The target is an HTH luxR-type domain-containing protein from Actinomycetes.

Target sequence: MGAMDDDQNGCEVSQSGGGWVLSSVQGRILEGVAAGFSSGRLSRELYLSSKTIDYHVRVMSDKLQAPNRVSLVSRAFVLQILRTDSWPPRIARETVD

Starting binder sequence: QPEVERNPELLERVFLEEMERLIKEVPSPESRRRLKKVAKKAGRQMRQLGKETRREELEAAAQ

The predicted pose of the binder on its target:
């Protein structure tokens, strides 16, 4: 399960991502990382261990071919996984026209 | 990777340089403007991320 999924709860990267879909938890983590929250802060905010936070960051980074958190965040904005028209960072939900 | 996380100013600089590089490939002028605004705000947050991460590492090591 990783080829393509057009019906999901998270953000879909339908072009370069080949159907990758963020889970709700991954979306919250990505929003937090883009807002400058550490794994420790996210752990407290989301009630997850820091290791779980780091695991999800690794998964998202691998999907976007990002070697680090900086690249993860920059690619997330450029690919419009994160909204570019508002602050604080929010996952852009793809909507039917 | 650890080097970037340990230096707040390096984190911000690397982020802004990567955003600038990637924005050049974005065809829409409106999208480029939005991305430049967001990059400035997010860059400051990457600096704050570096400061918070280093502080937490030092606190953990002290315990």
């Amino acid at each position: 399960m990783g080829a393509m999924d057009d019906d999901q709860n998270g953000c879909e990267v339908s072009q370069s991502g080949g159907g990758w879909v963020l889970s709700s938890v991954q979306g919250r983590i990505l929003e937090g990382v883009a807002a400058g929250f550490s794994s420790g802060r996210l752990s407290r905010e989301l009630y997850l261990s820091s290791k779980t936070i780091d695991y999800h960051v690794r998964v998202m980074s691998d999907k976007l071919q990002a070697p680090n958190r900086v690249s993860l965040v920059s690619r997330a904005f450029v690919l419009q996984i994160l909204r570019t028209d508002s602050w604080p960072p929010r996952i852009a939900r793809e909507t039917v026209d | 990777q650890p080097e970037v996380e340990r230096n707040p100013e390096l984190l911000e600089r690397v982020f802004l340089e990567e955003m600038e590089r990637l924005i050049k490939e974005v065809p829409s002028p409106e999208s480029r403007r939005r991305l430049k605004k967001v990059a400035k705000k997010a860059g400051r947050q990457m600096r704050q991320l570096g400061k918070e991460t280093r502080r937490e590492e030092l606190e953990a090591a002290a315990q």

All structures and effects on binding described here are computed predictions, not laboratory measurements.

The first design makes the edit A42N in the starting binder, which serves as the template until a better design replaces it. A42, in helix 3, rests against target W87. The edit is predicted to be harmless, with no real gain, and is not kept. N42 touches target F77 and W87 and hydrogen-bonds to the backbone of target A34. Binder Q45, M46 and L49 lose contacts, which may cancel what is gained.

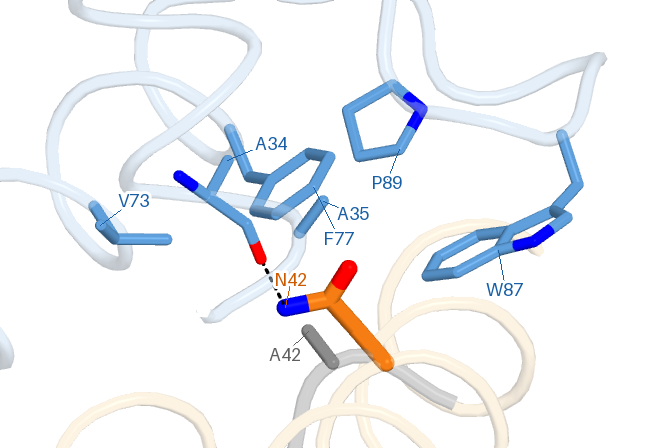
A42N near target A34, F77 and W87, with the old side chain in gray, the new one in orange and target residues in blue. The close-ups each come from a single predicted structure, whose polar contacts are dashed; a bond that most other predictions lack is treated as absent in the text.

E25R reverses a charge in helix 2, where E25 has no lasting contact with the target. The modelled interaction stays about the same, and so does the template. R25 does not engage the target either, which probably explains why its charge matters so little.

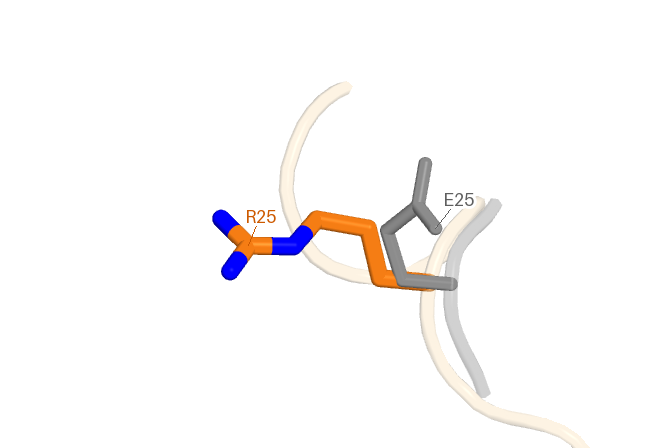
E25R, with no target residue near enough to be drawn.

The next design pairs L22Y with M46Q. L22, in helix 2, lies against target S74, R75 and V78, while M46, in helix 3, touches target A34. The calculation disfavors the pair. Y22 hydrogen-bonds to target R75 but leaves S74, and Q46 bonds to the backbone of target V33 and A34. These polar bonds may not repay the lost packing and the cost of shedding water, though neither edit can be blamed separately.

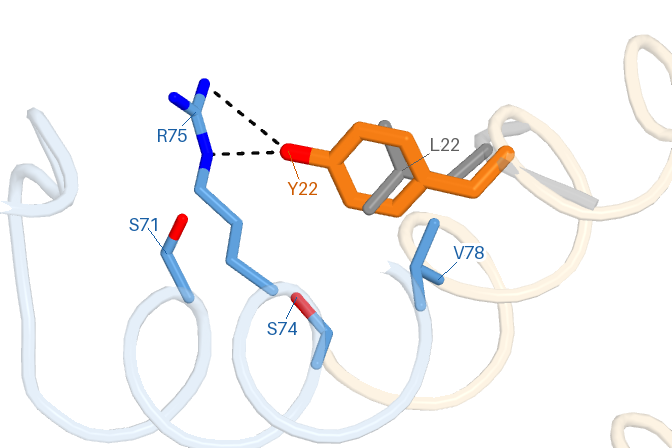
L22Y beside target S74, R75 and V78.

Q1F and L35V come together. The N-terminal Q1 only grazes target P67 and N68, whereas L35, in helix 3, sits against target F77, V78 and T84. By the score, this design is inferior to the template. F1 finds no stable partner, and V35 hardly reaches the residues that leucine covered. Valine is plausibly too short for this largely nonpolar patch, but its effect is not separated from that of Q1F.

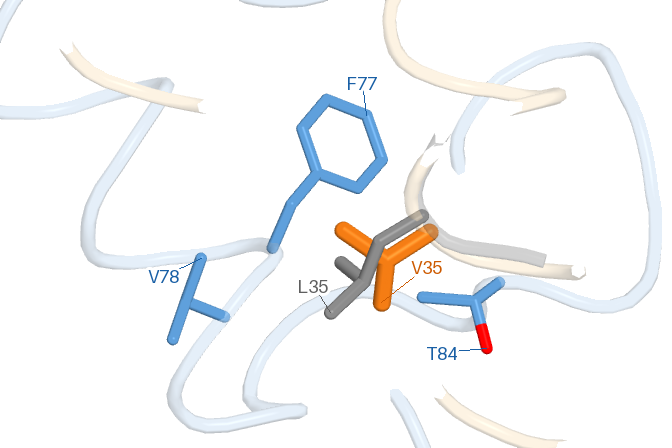
L35V facing target F77, V78 and T84.

K41F and A42R alter neighbors in helix 3 that both lean on target W87. The modelled interaction gets much weaker. Both new side chains still touch W87, and R42 hydrogen-bonds to the backbone of target A34, while binder Q45, M46 and L49 lose contacts. A42N showed the same losses without a penalty, so they do not explain this result. The bulk or charge of arginine may be at fault, or K41F may be.

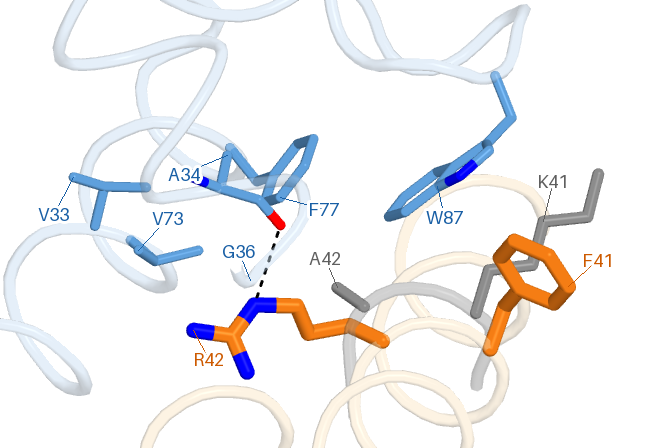
A42R and K41F with target A34, F77 and W87.

Another design combines E18R with A42L. E18, in helix 2, hydrogen-bonds to target S71 and S74 and forms a salt bridge with target R75; binder A42 touches target W87. The combination is predicted to be very harmful. The binder can no longer be placed reliably, so its new contacts are unknown. Repulsion between binder R18 and target R75 is one possible cause, and crowding by the larger leucine is another.

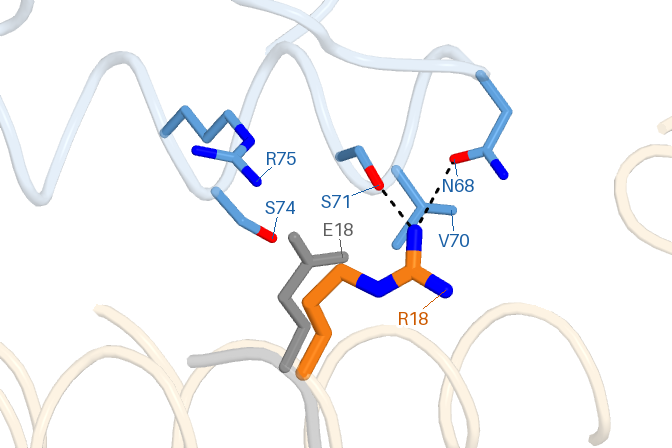
E18R near target S71, S74 and R75.

V38E changes a helix 3 valine that nestles against target F77 and T84. The calculation strongly disfavors it. E38 hydrogen-bonds to T84 but gives up F77, and binder L35 comes away from target F77 and V78. A charged group is probably a poor match for this aromatic surface, and it appears to disturb the neighboring hydrophobic packing too.

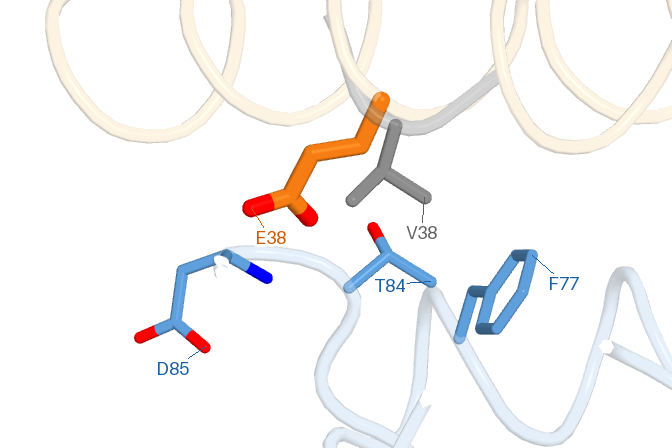
V38E next to target F77, T84 and D85.

A42L appears again, now with E52Q. In the template, A42 meets target W87, and E52, further along helix 3, meets target S38. The design is far inferior by the score. L42 touches target F77 and W87, Q52 has no persistent contact, and binder F15 separates from target V73. A second large drop with A42L suggests that space there is limited, although removing the charge of E52 could also contribute.

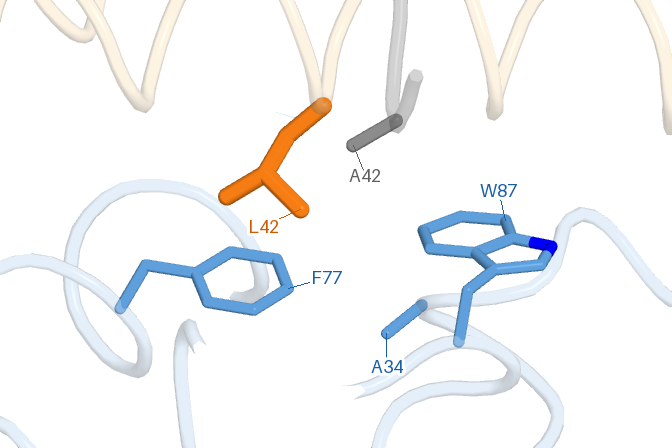
A42L among target A34, F77 and W87.

F15Y and A42W edit helices 2 and 3 at once. F15 covers target V70, V73 and S74, and A42 adjoins target W87. The result is a much weaker modelled interaction. W42 spreads over target A34, V70, V73 and F77 and bonds to the A34 backbone, while Y15 retains only V70. Tryptophan may be competing for the space that F15 occupied. Every large residue tried at binder position 42 fares badly, though always in the company of another edit.

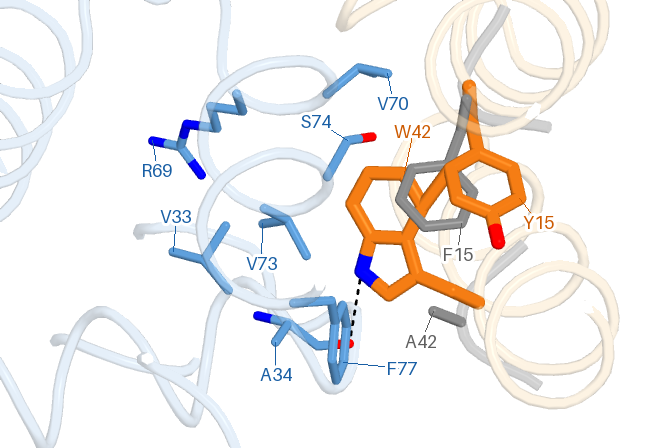
A42W and F15Y with target A34, V70, V73 and F77.

L11Q replaces a helix 2 leucine that lies on target V70. This edit is predicted to be harmful, and the starting binder remains the template. Q11 only brushes V70. Binder E5 gains a salt bridge with target R69, but binder L35, Q45 and M46 lose contacts. A polar amide may be unwelcome beside the nonpolar valine and may shift how the helices settle.

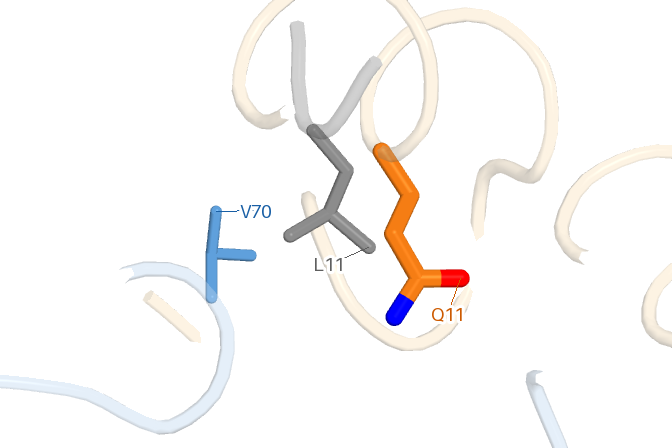
L11Q beside target V70.

E56D shortens an acidic side chain late in helix 3, where E56 hydrogen-bonds to target S38. The calculation favors the edit, and this design becomes the template. D56 keeps the S38 bond and adds another to the backbone of target G40. Binder E52 also gains a bond to the S38 backbone and a salt bridge with target R41. The shorter side chain likely seats its carboxylate better at the start of a target helix, where free backbone NH groups suit a negative charge.

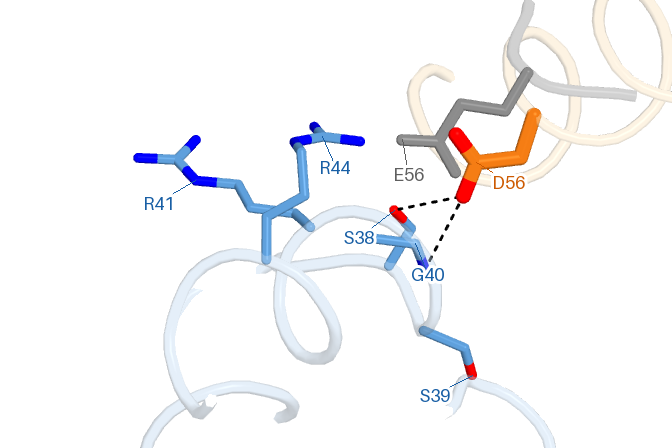
E56D near target S38, G40 and R41.

E18A and Q45A trim two polar side chains. E18 bonds to target S71 and S74 and pairs with R75, while Q45, in helix 3, lies against target A35 and W87. The modelled interaction gets stronger, so both edits join E56D in the template. A18 loses the polar bonds and merely skims target V70 and S74, whereas A45 keeps A35 and W87. Alanine may fit that spot more snugly and also favors a helix, but the design does not show which edit is responsible.

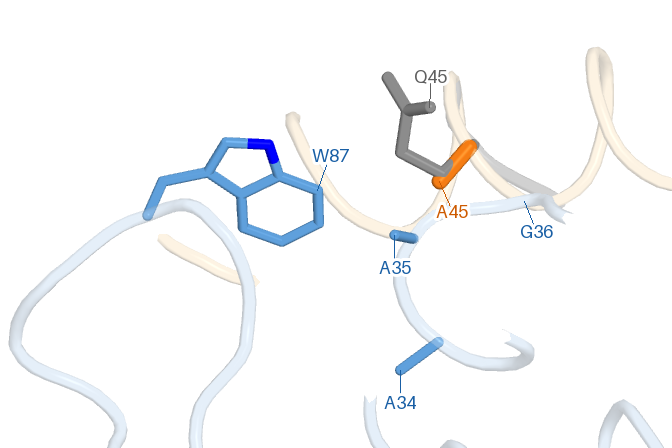
Q45A facing target A35, G36 and W87.

K41M and M46V both fall in helix 3. In the current template, K41 rests on target W87, and M46 reaches target A34 and V73. The pair is strongly disfavored by the calculation. M41 stays on W87, but V46 manages only a glancing contact with target V70. Backbone bonding between binder L49 and target G36 disappears, as does the bond from binder D56 to target G40. A short, branched valine probably cannot replace the long nonpolar reach of methionine, though K41M may share the blame.

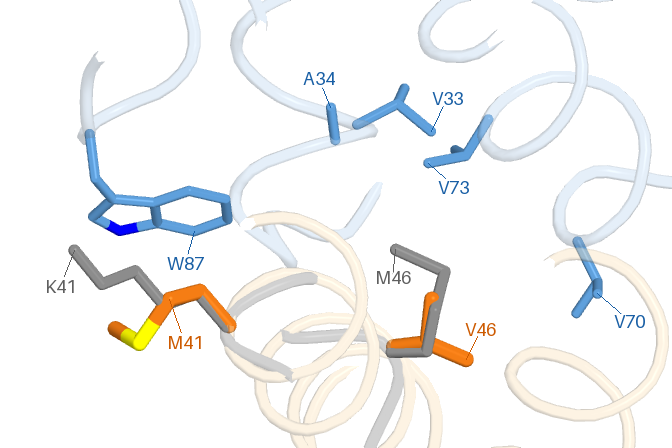
M46V and K41M with target A34, V70, V73 and W87.

L11A is tried with S31L. L11 sits on target V70, and S31, early in helix 3, has only a faint contact with target Q80. This design is superior by the score, and both edits are carried into the template. A11 scarcely reaches V70, but L31 settles against target Q80 and T84, and binder E5 engages target N68 and R69. The added packing may outweigh the loss at V70. Alternatively, alanine may let the binder approach in a way that glutamine at position 11 did not.

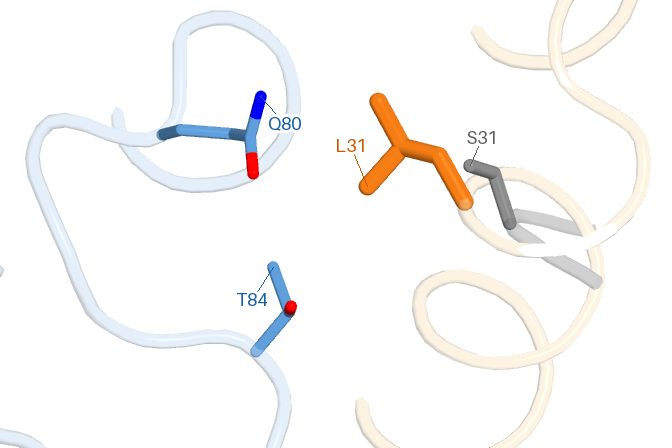
S31L beside target Q80 and T84.

E52V replaces the helix 3 glutamate that now bonds to the backbone of target S38 and forms a salt bridge with target R41. It is predicted to be very harmful. V52 still touches S38 but makes neither polar interaction, and the backbone bond between binder L49 and target G36 is lost. As the only edit here, it suggests that the carboxylate anchors this end of the helix.

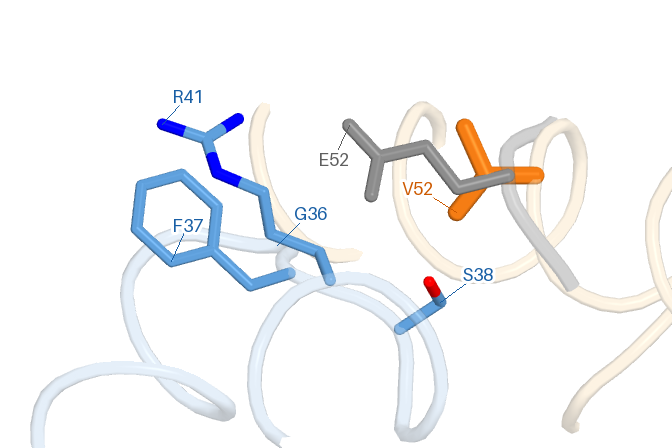
E52V near target G36, S38 and R41.

A18E and E25K edit helix 2, where A18 grazes target S74 and E25 has no regular target partner. The modelled interaction is essentially unchanged, and neither edit is kept. E18 recovers its bonds to target S71 and S74 and its salt bridge with R75, while K25 stays clear of the target. Those bonds may only just repay the cost of taking glutamate out of water. This hints, without proving it, that Q45A supplied the earlier gain.

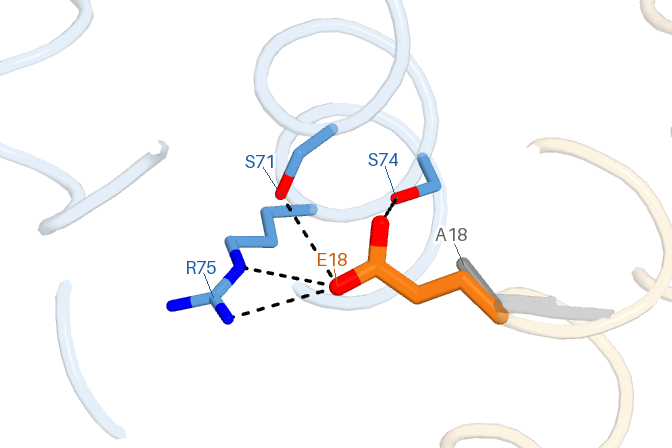
A18E with target S71, S74 and R75.

F15I is combined with P27K. F15 lies across target V70, V73 and S74, and P27, in the loop between helices 2 and 3, makes no sustained target contact. The edits are predicted to be harmless but bring no advantage, so the template stands. I15 touches the same target residues as phenylalanine, and K27 remains unengaged. This patch seems to accept a sizeable hydrophobic side chain without needing a ring.

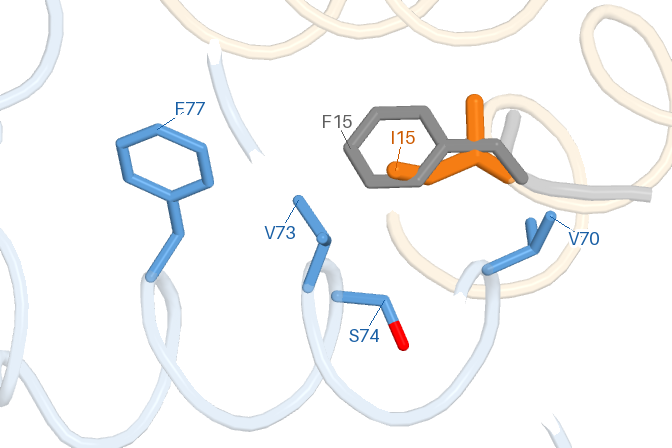
F15I against target V70, V73 and S74.

The best design overall carries L11A, E18A, S31L, Q45A and E56D. It is far superior to the starting binder by the score, and its interface is predicted with confidence.

Final binder sequence: QPEVERNPELAERVFLEAMERLIKEVPSPELRRRLKKVAKKAGRAMRQLGKETRRDELEAAAQ

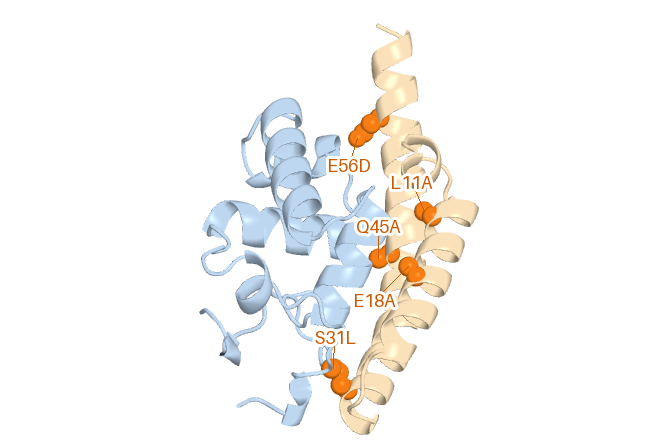
The final complex, with the target in pale blue, the binder in pale orange and side chains that differ from the start as orange spheres.

The predictions favor a binder that lays nonpolar side chains over target V70, V73, F77 and V78. Binder F15, M19, L22, L35, V38 and M46 form this core. Isoleucine appears acceptable at position 15, while designs that keep leucine at 22 and 35, valine at 38 and methionine at 46 outrank the alternatives tried. Near target W87, the favored design has alanine at binder positions 42 and 45 alongside K41, and asparagine is tolerated at 42. Leucine at 31, reaching target Q80 and T84, is favored together with alanine at 11.

At target S38, G40 and R41, the predictions favor acidic partners, namely binder E52 and the shorter D56. By contrast, a salt bridge from binder position 18 to target R75 looks dispensable, and the charge at binder position 25 matters little. The calculations argue against a negative charge at binder position 38, glutamine at 11 and loss of the carboxylate at 52. With less certainty, because the edits came in pairs, they also argue against bulky residues at 42 and shortened side chains at 35 and 46.